Q: A methionine in one of the target's loops sits amid a cluster of binder side chains. The target is a bacterial DUF4286 family protein, and the design is a 68-residue minibinder.

Target sequence: MAKYAFIVLTNPVEGKESEYNDWYNRQHIPDVLNVPGFVSAQRFRLADTQMNRDENRAHKYLAIYEIETDDLAGTLKELRARAGTAEIVPSDAIDMKKVATHIFTPVAEKVLASAVSRPRRVA

Starting binder: NFSDEDKKELIELVKKNEDKVKKYFKKELKLEDPSLEKMAAMLLIYFFWKGYDGPVKENLEKFLKEID

Here is the predicted structure of the unmutated complex.
């Protein structure tokens, strides 16, 4: 089976951030993970510290899904078919003005810092 | 992606089709009496994921045809 990273950048509706996170964590993530081929999910909030002062801050939240499938188009078709139904329940707490999604395929295996052999520099 | 103006327009279009849209939300989502604003907001999510990226009037027409 092939692996994919599905990147979703979103914002809460102004004043509904708590409801948005509750819905996302307790309803949306489980609903999406019920789609065959979705194997994991993790959510992140934009950190106060960024590499540069003028970084783009258009999105406050990130969800990263791992997908493993022999048929990506079919997996995404099933996700779309469930969206807005009882299988993937929507919310009015997510802001639809700026939603960004991207799907990536790996070009290499995951590398852990512990697997990198490097001589320690000594003063 | 849908602007605040798109949402305002969609609220008015949902009002004109209120009975049909409410029937879907009750039947499919178990929402008994959602506000026009709530229904419009949830329909924008529906449009996004279905790939309905045109004007909200055309998107609503596609939705209404699908739920017939």
């Amino acid at each position: 089976m092939a692996k994919y990273a599905f990147i979703v950048l979103t914002n809460p509706v102004e004043g509904k951030e708590s409801e948005y996170n509750d819905w996302y964590n307790r309803q949306h993530i489980p609903d999406v993970l019920n789609v065959p081929g979705f194997v994991s999910a993790q959510r992140f909030r934009l950190a106060d510290t960024q590499m540069n002062r003028d970084e783009n801050r258009a999105h406050k939240y990130l969800a990263i899904y791992e997908i493993e499938t022999d048929d990506l188009a079919g997996t995404l078709k099933e996700l779309r078919a469930r969206a807005g139904t009882a299988e993937i329940v929507p919310s009015d707490a997510i802001d639809m003005k700026k939603v960004a999604t991207h799907i990536f395929t790996p070009v290499a295996e995951k590398v852990l810092a512990s697997a990198v052999s490097r001589p320690r520099r000594v003063a | 992606n849908f602007s605040d103006e798109d949402k305002k327009e969609l609220i008015e279009l949902v009002k004109k089709n209120e009975d049909k849209v409410k029937k879907y939300f009750k039947k499919e989502l178990k929402l008994e009496d959602p506000s026009l604003e709530k229904m419009a907001a949830m329909l924008l999510i529906y449009f996004f994921w279905k790939g309905y990226d045109g004007p909200v009037k055309e998107n609503l027409e596609k939705f209404l045809k699908e739920i017939d």

How do the two meet?

A: That methionine is the target's M96. The binder's second helix lies against it and the nearby P90 and D92, the first helix reaches the target's G84 to A86, and the N-terminus runs beside K97 to V99. All structures here are computed, as is every verdict on whether a mutation helps, harms or leaves binding alone. Each mutant is made from the best design so far and compared with it.

Q: What does N1->H do at the tip of the binder's N-terminal loop?

A: The predicted effect is strongly negative. Asparagine rests against the target's K97 and K98 and hydrogen-bonds to the V99 backbone. Histidine keeps that bond and adds a backbone bond to K97, but loses the packing. The binder's F2, D4 and L44 also lose contacts, suggesting that the ring unsettles the whole terminus.

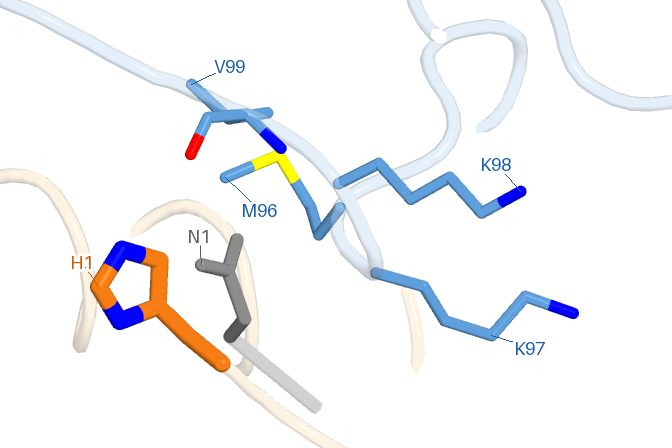
N1->H beside the target's M96 to V99, with the old side chain gray, the new one orange and target residues blue. Each close-up shows one of several predicted models, with close polar atoms joined by dashes; the text goes by what most predictions agree on, which may be fewer bonds.

Q: And F2->L, next along that loop?

A: This has a large negative predicted effect. F2 makes a backbone-to-backbone hydrogen bond with the target's M96, whereas the leucine mutant cannot be placed reliably on the target. Leucine has the same backbone atoms, so the contacts leave this unexplained.

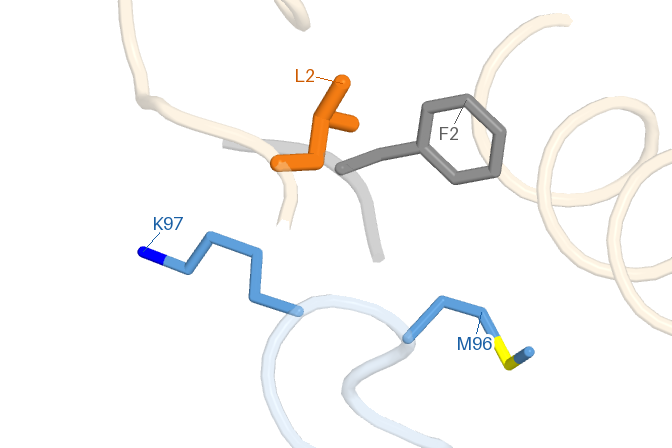
F2->L near the target's M96 and K97.

Q: What about L29->Q in the first helix?

A: Its predicted effect is sharply negative. Leucine nestles against the target's T85 and P90, and with glutamine the binding arrangement becomes uncertain. A polar amide is probably a poor cover for the threonine's methyl group and the proline's ring.

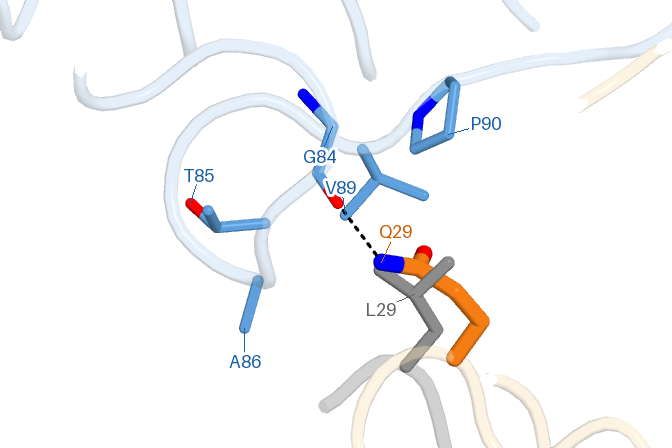
L29->Q with the target's G84, T85, A86, V89 and P90.

Q: How does N1->F fare?

A: The predicted effect is negative, though less severe than with histidine. Phenylalanine forms backbone bonds with the target's M96 and K97 but gives up asparagine's packing and its bond to V99. Since histidine keeps the V99 bond and does worse, that bond cannot be the whole story.

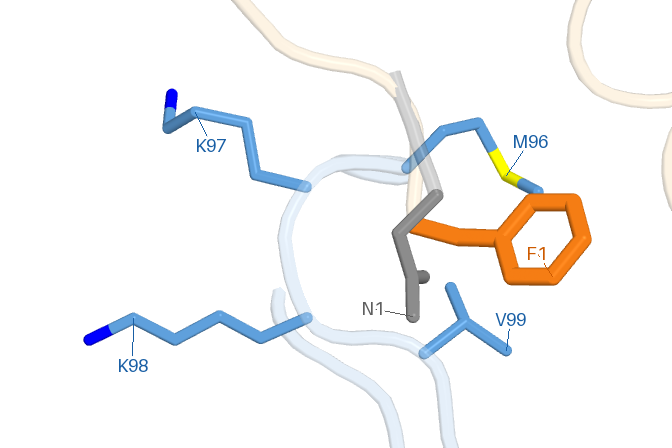
N1->F alongside the target's M96 to V99.

Q: What comes of E28->D in the first helix?

A: A negative predicted effect. Glutamate lies against the target's T85 and hydrogen-bonds to the A86 backbone, while aspartate only grazes A86. The charge is the same, so the likely problem is reach, as aspartate is one carbon shorter.

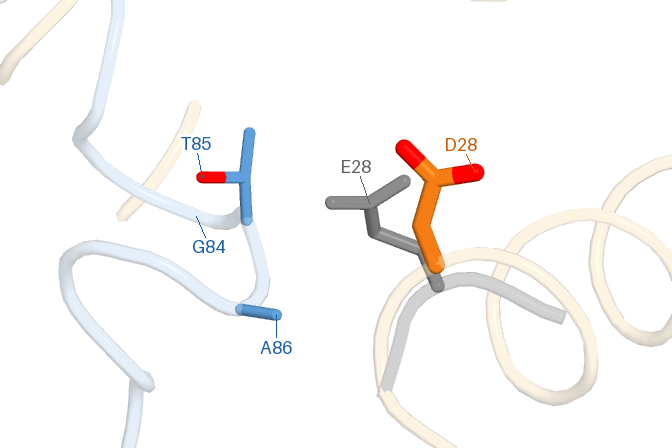
E28->D beside the target's G84, T85 and A86.

Q: And F48->L in the second helix?

A: For this mutant the predicted effect is negative. Phenylalanine spans the target's M96, V99 and T101, and leucine no longer reaches T101. The binder's W49 gains contacts with the target's W23, H28 and P90, but N1, F2 and D4 each lose some hold. The larger ring may keep this end of the interface aligned.

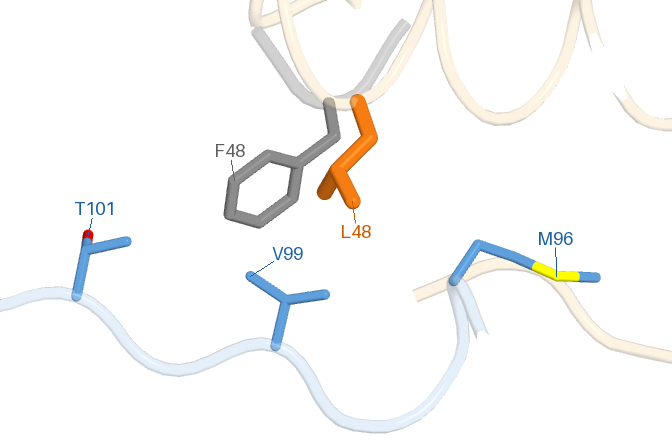
F48->L against the target's M96, V99 and T101.

Q: What happens with D4->E, early in the first helix?

A: The predicted effect comes out negative. Both acids form a salt bridge with the target's K97, but only aspartate also lies snugly against it, and the mutant loses the bond between the binder's F2 and the target's M96. The extra length may displace the terminus.

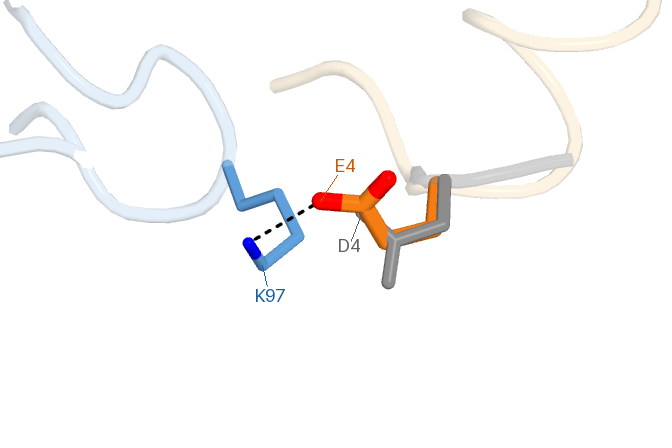
D4->E next to the target's K97.

Q: What does W49->M do in the second helix?

A: The predicted effect is positive, and this mutant becomes the best design so far. Tryptophan touches the target's F6, A83 and T101, with a backbone hydrogen bond to R80. Methionine keeps only A83 of these and picks up L79. A slim, flexible hydrophobic chain plausibly fits here more easily than a rigid double ring.

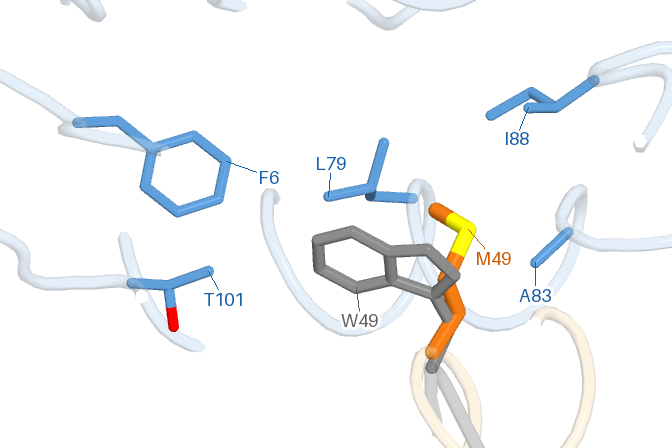
W49->M among the target's F6, L79, A83, I88 and T101.

Q: With M49 in place, what about I45->F, one turn back?

A: Here the predicted effect is strongly negative. Isoleucine sits against the target's W23, P90 and M96, and the phenylalanine mutant has no dependable placement. The ring may be hard to accommodate in this design, though no contacts confirm that.

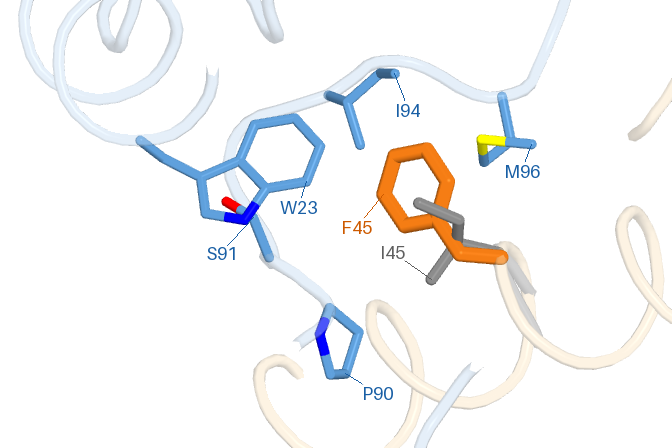
I45->F laid onto the earlier design's pose, with the target's W23, P90, S91, I94 and M96.

Q: And A41->R, another turn back?

A: It has a heavily negative predicted effect. Alanine lies close against the target's D92, and with arginine the model cannot settle on a complex. Opposite charges might seem a good match, but there is probably too little room for so long a side chain.

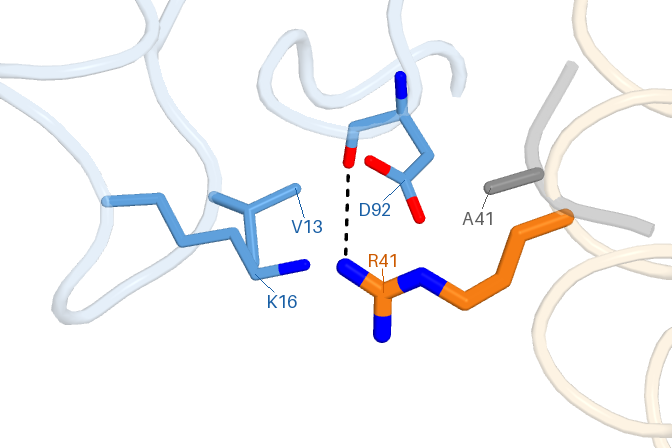
A41->R with the target's V13, K16 and D92.

Q: How does K50->R fare in the second helix?

A: The predicted effect is about neutral, so lysine stays. Lysine touches the target's R80 and hydrogen-bonds to its backbone. Arginine instead leans on A81 and bonds to the backbones of A81 and A83. Either seems able to serve the carbonyl groups around the end of this target helix.

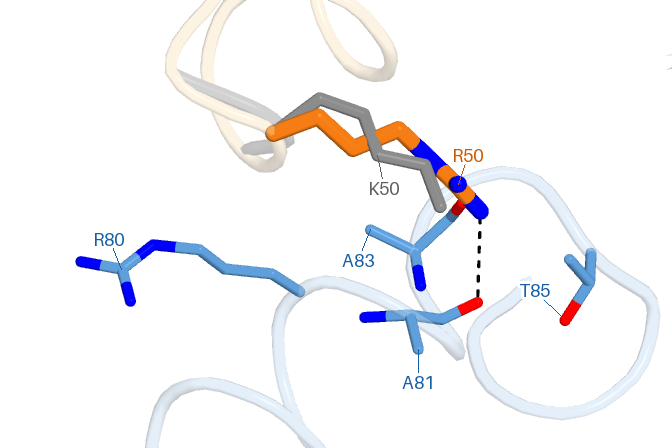
K50->R near the target's R80, A81, A83 and T85.

Q: What about Y46->R in the same helix?

A: A positive predicted effect makes this the best design so far, now carrying Y46->R/W49->M. Tyrosine simply rests on the target's G84. Arginine keeps that contact and adds a hydrogen bond to the G84 backbone. Glycine leaves its backbone accessible, and the new bond is a likely source of the gain.

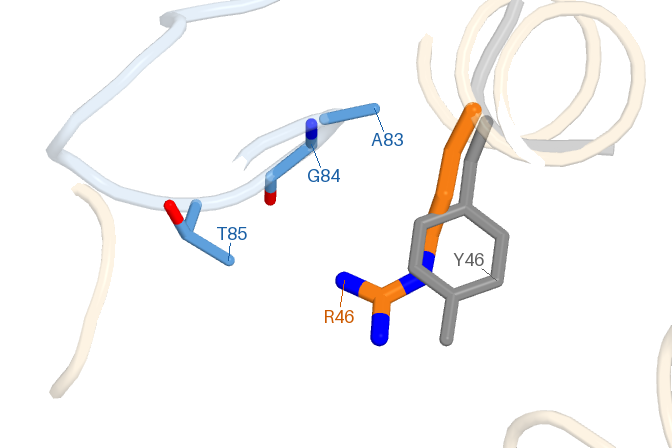
Y46->R beside the target's A83, G84 and T85.

Q: What does K50->R do with R46 present?

A: Again the predicted effect is essentially neutral, and lysine is kept. Lysine bonds to the target's R80 backbone, while arginine bonds to the backbones of R80, A81 and A83 and touches A81. Extra hydrogen bonds need not help, perhaps because water serves these groups equally well.

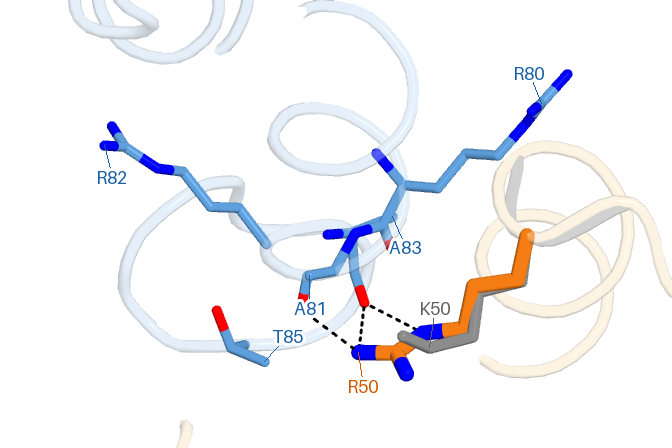
K50->R with the target's R80 to A83 and T85.

Q: And L44->D, in the middle of the second helix?

A: The predicted effect is severely negative. Leucine presses against the target's M96, and the aspartate mutant finds no convincing position on the target. A charge beside that greasy side chain is probably costly, and aspartate is also a poor helix former.

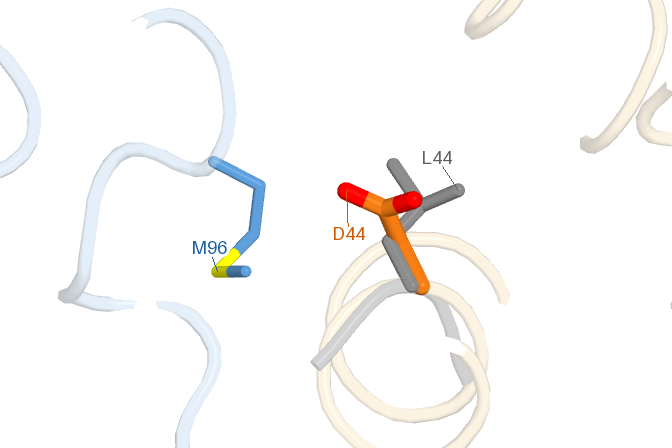
L44->D laid onto the earlier design's pose, next to the target's M96.

Q: What comes of F2->Y in the N-terminal loop?

A: That mutation has a negative predicted effect. The backbone bond to the target's M96 survives, but the binder's D4 loses its close packing with K97. Leucine and tyrosine both fall short, so phenylalanine may help shape the terminus, although the contacts do not show how.

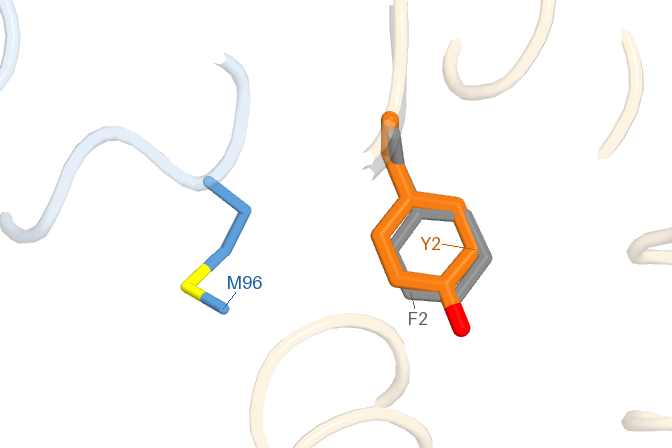
F2->Y beside the target's M96.

Q: How about N1->S?

A: Strongly negative is the predicted effect. In this design asparagine touches the target's K97, K98 and V99 and bonds to the V99 backbone, whereas serine leaves the complex poorly defined. A smaller polar residue and two rings all do worse, which suggests that asparagine's size and amide group matter together.

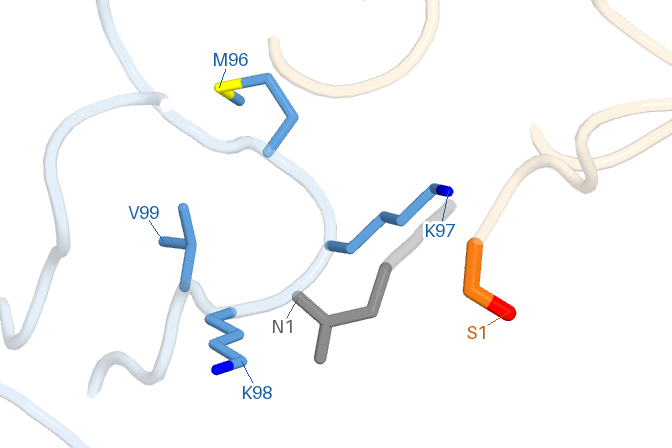
N1->S alongside the target's M96 to V99.

Q: What does R46->K do?

A: The predicted effect is large and negative. Arginine lies on the target's G84 and bonds to its backbone, but the lysine mutant cannot be docked with confidence. Positive charge alone seems insufficient. Arginine and the original tyrosine both end in a flat group, which may suit lying against glycine.

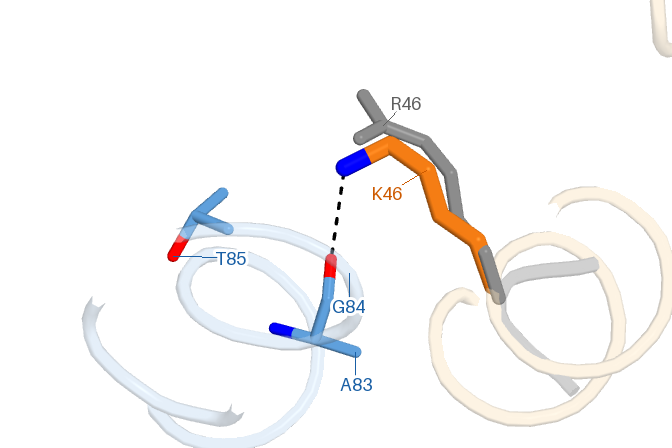
R46->K near the target's A83, G84 and T85.

Q: And I45->F in the design with R46 and M49?

A: This time the predicted effect is positive, and the mutation is kept. Isoleucine touches the target's W23, P90, I94 and M96. Phenylalanine gives up I94 but adds H28 and I88, which the binder's M49 releases, and the binder's K50 gains a bond to the target's A81 backbone. The ring appears to fill the space beside the target's aromatic residues better. The earlier I45->F mutant differs only in having tyrosine at 46, so the effect depends on that neighbor, for reasons the contacts leave open.

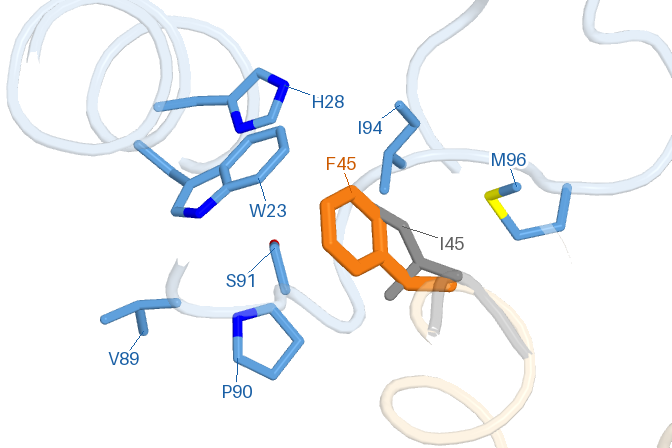
I45->F among the target's W23, H28, V89, P90, S91, I94 and M96.

Q: Which design is best overall?

A: The one carrying I45->F/Y46->R/W49->M. Its predicted effect relative to the start is strongly positive, and its interface is modelled with confidence.

Final binder: NFSDEDKKELIELVKKNEDKVKKYFKKELKLEDPSLEKMAAMLLFRFFMKGYDGPVKENLEKFLKEID

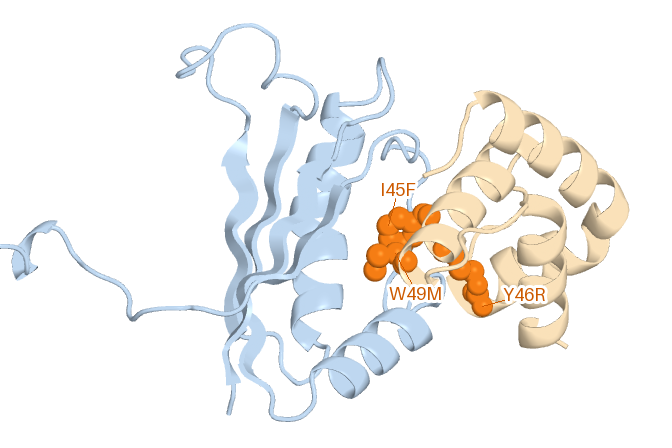
The final complex, with the target pale blue, the binder pale orange and the side chains that differ from the start as orange spheres.

Q: What does this target want from a binder?

A: The predictions favor a hydrophobic core on the binder's second helix. L44 and F48 cover the target's M96, with F48 extending to V99 and T101, and a flexible M49 meets the target's L79 and A83. Phenylalanine at 45 reaches the target's W23, H28, I88 and P90, but is favored only with arginine at 46, which bonds to the target's G84 backbone. From the first helix, hydrophobic L29 covers the target's T85 and P90.

Around the core, the predictions favor polar side chains of the right length: glutamate at 28 for the target's A86 backbone, aspartate at 4 for K97, and either lysine or arginine at 50 for the backbone near R80. The terminus does best with N1 and F2. The binder's Y24, K38 and M42 also contact the target, but no mutant tests them.

The predictions count against an acid at 44, a polar amide at 29, a long side chain at 41, a smaller one at 48 and lysine at 46. Even conservative swaps can be costly here, and a mutation disfavored in one design may be favored once its neighbor changes.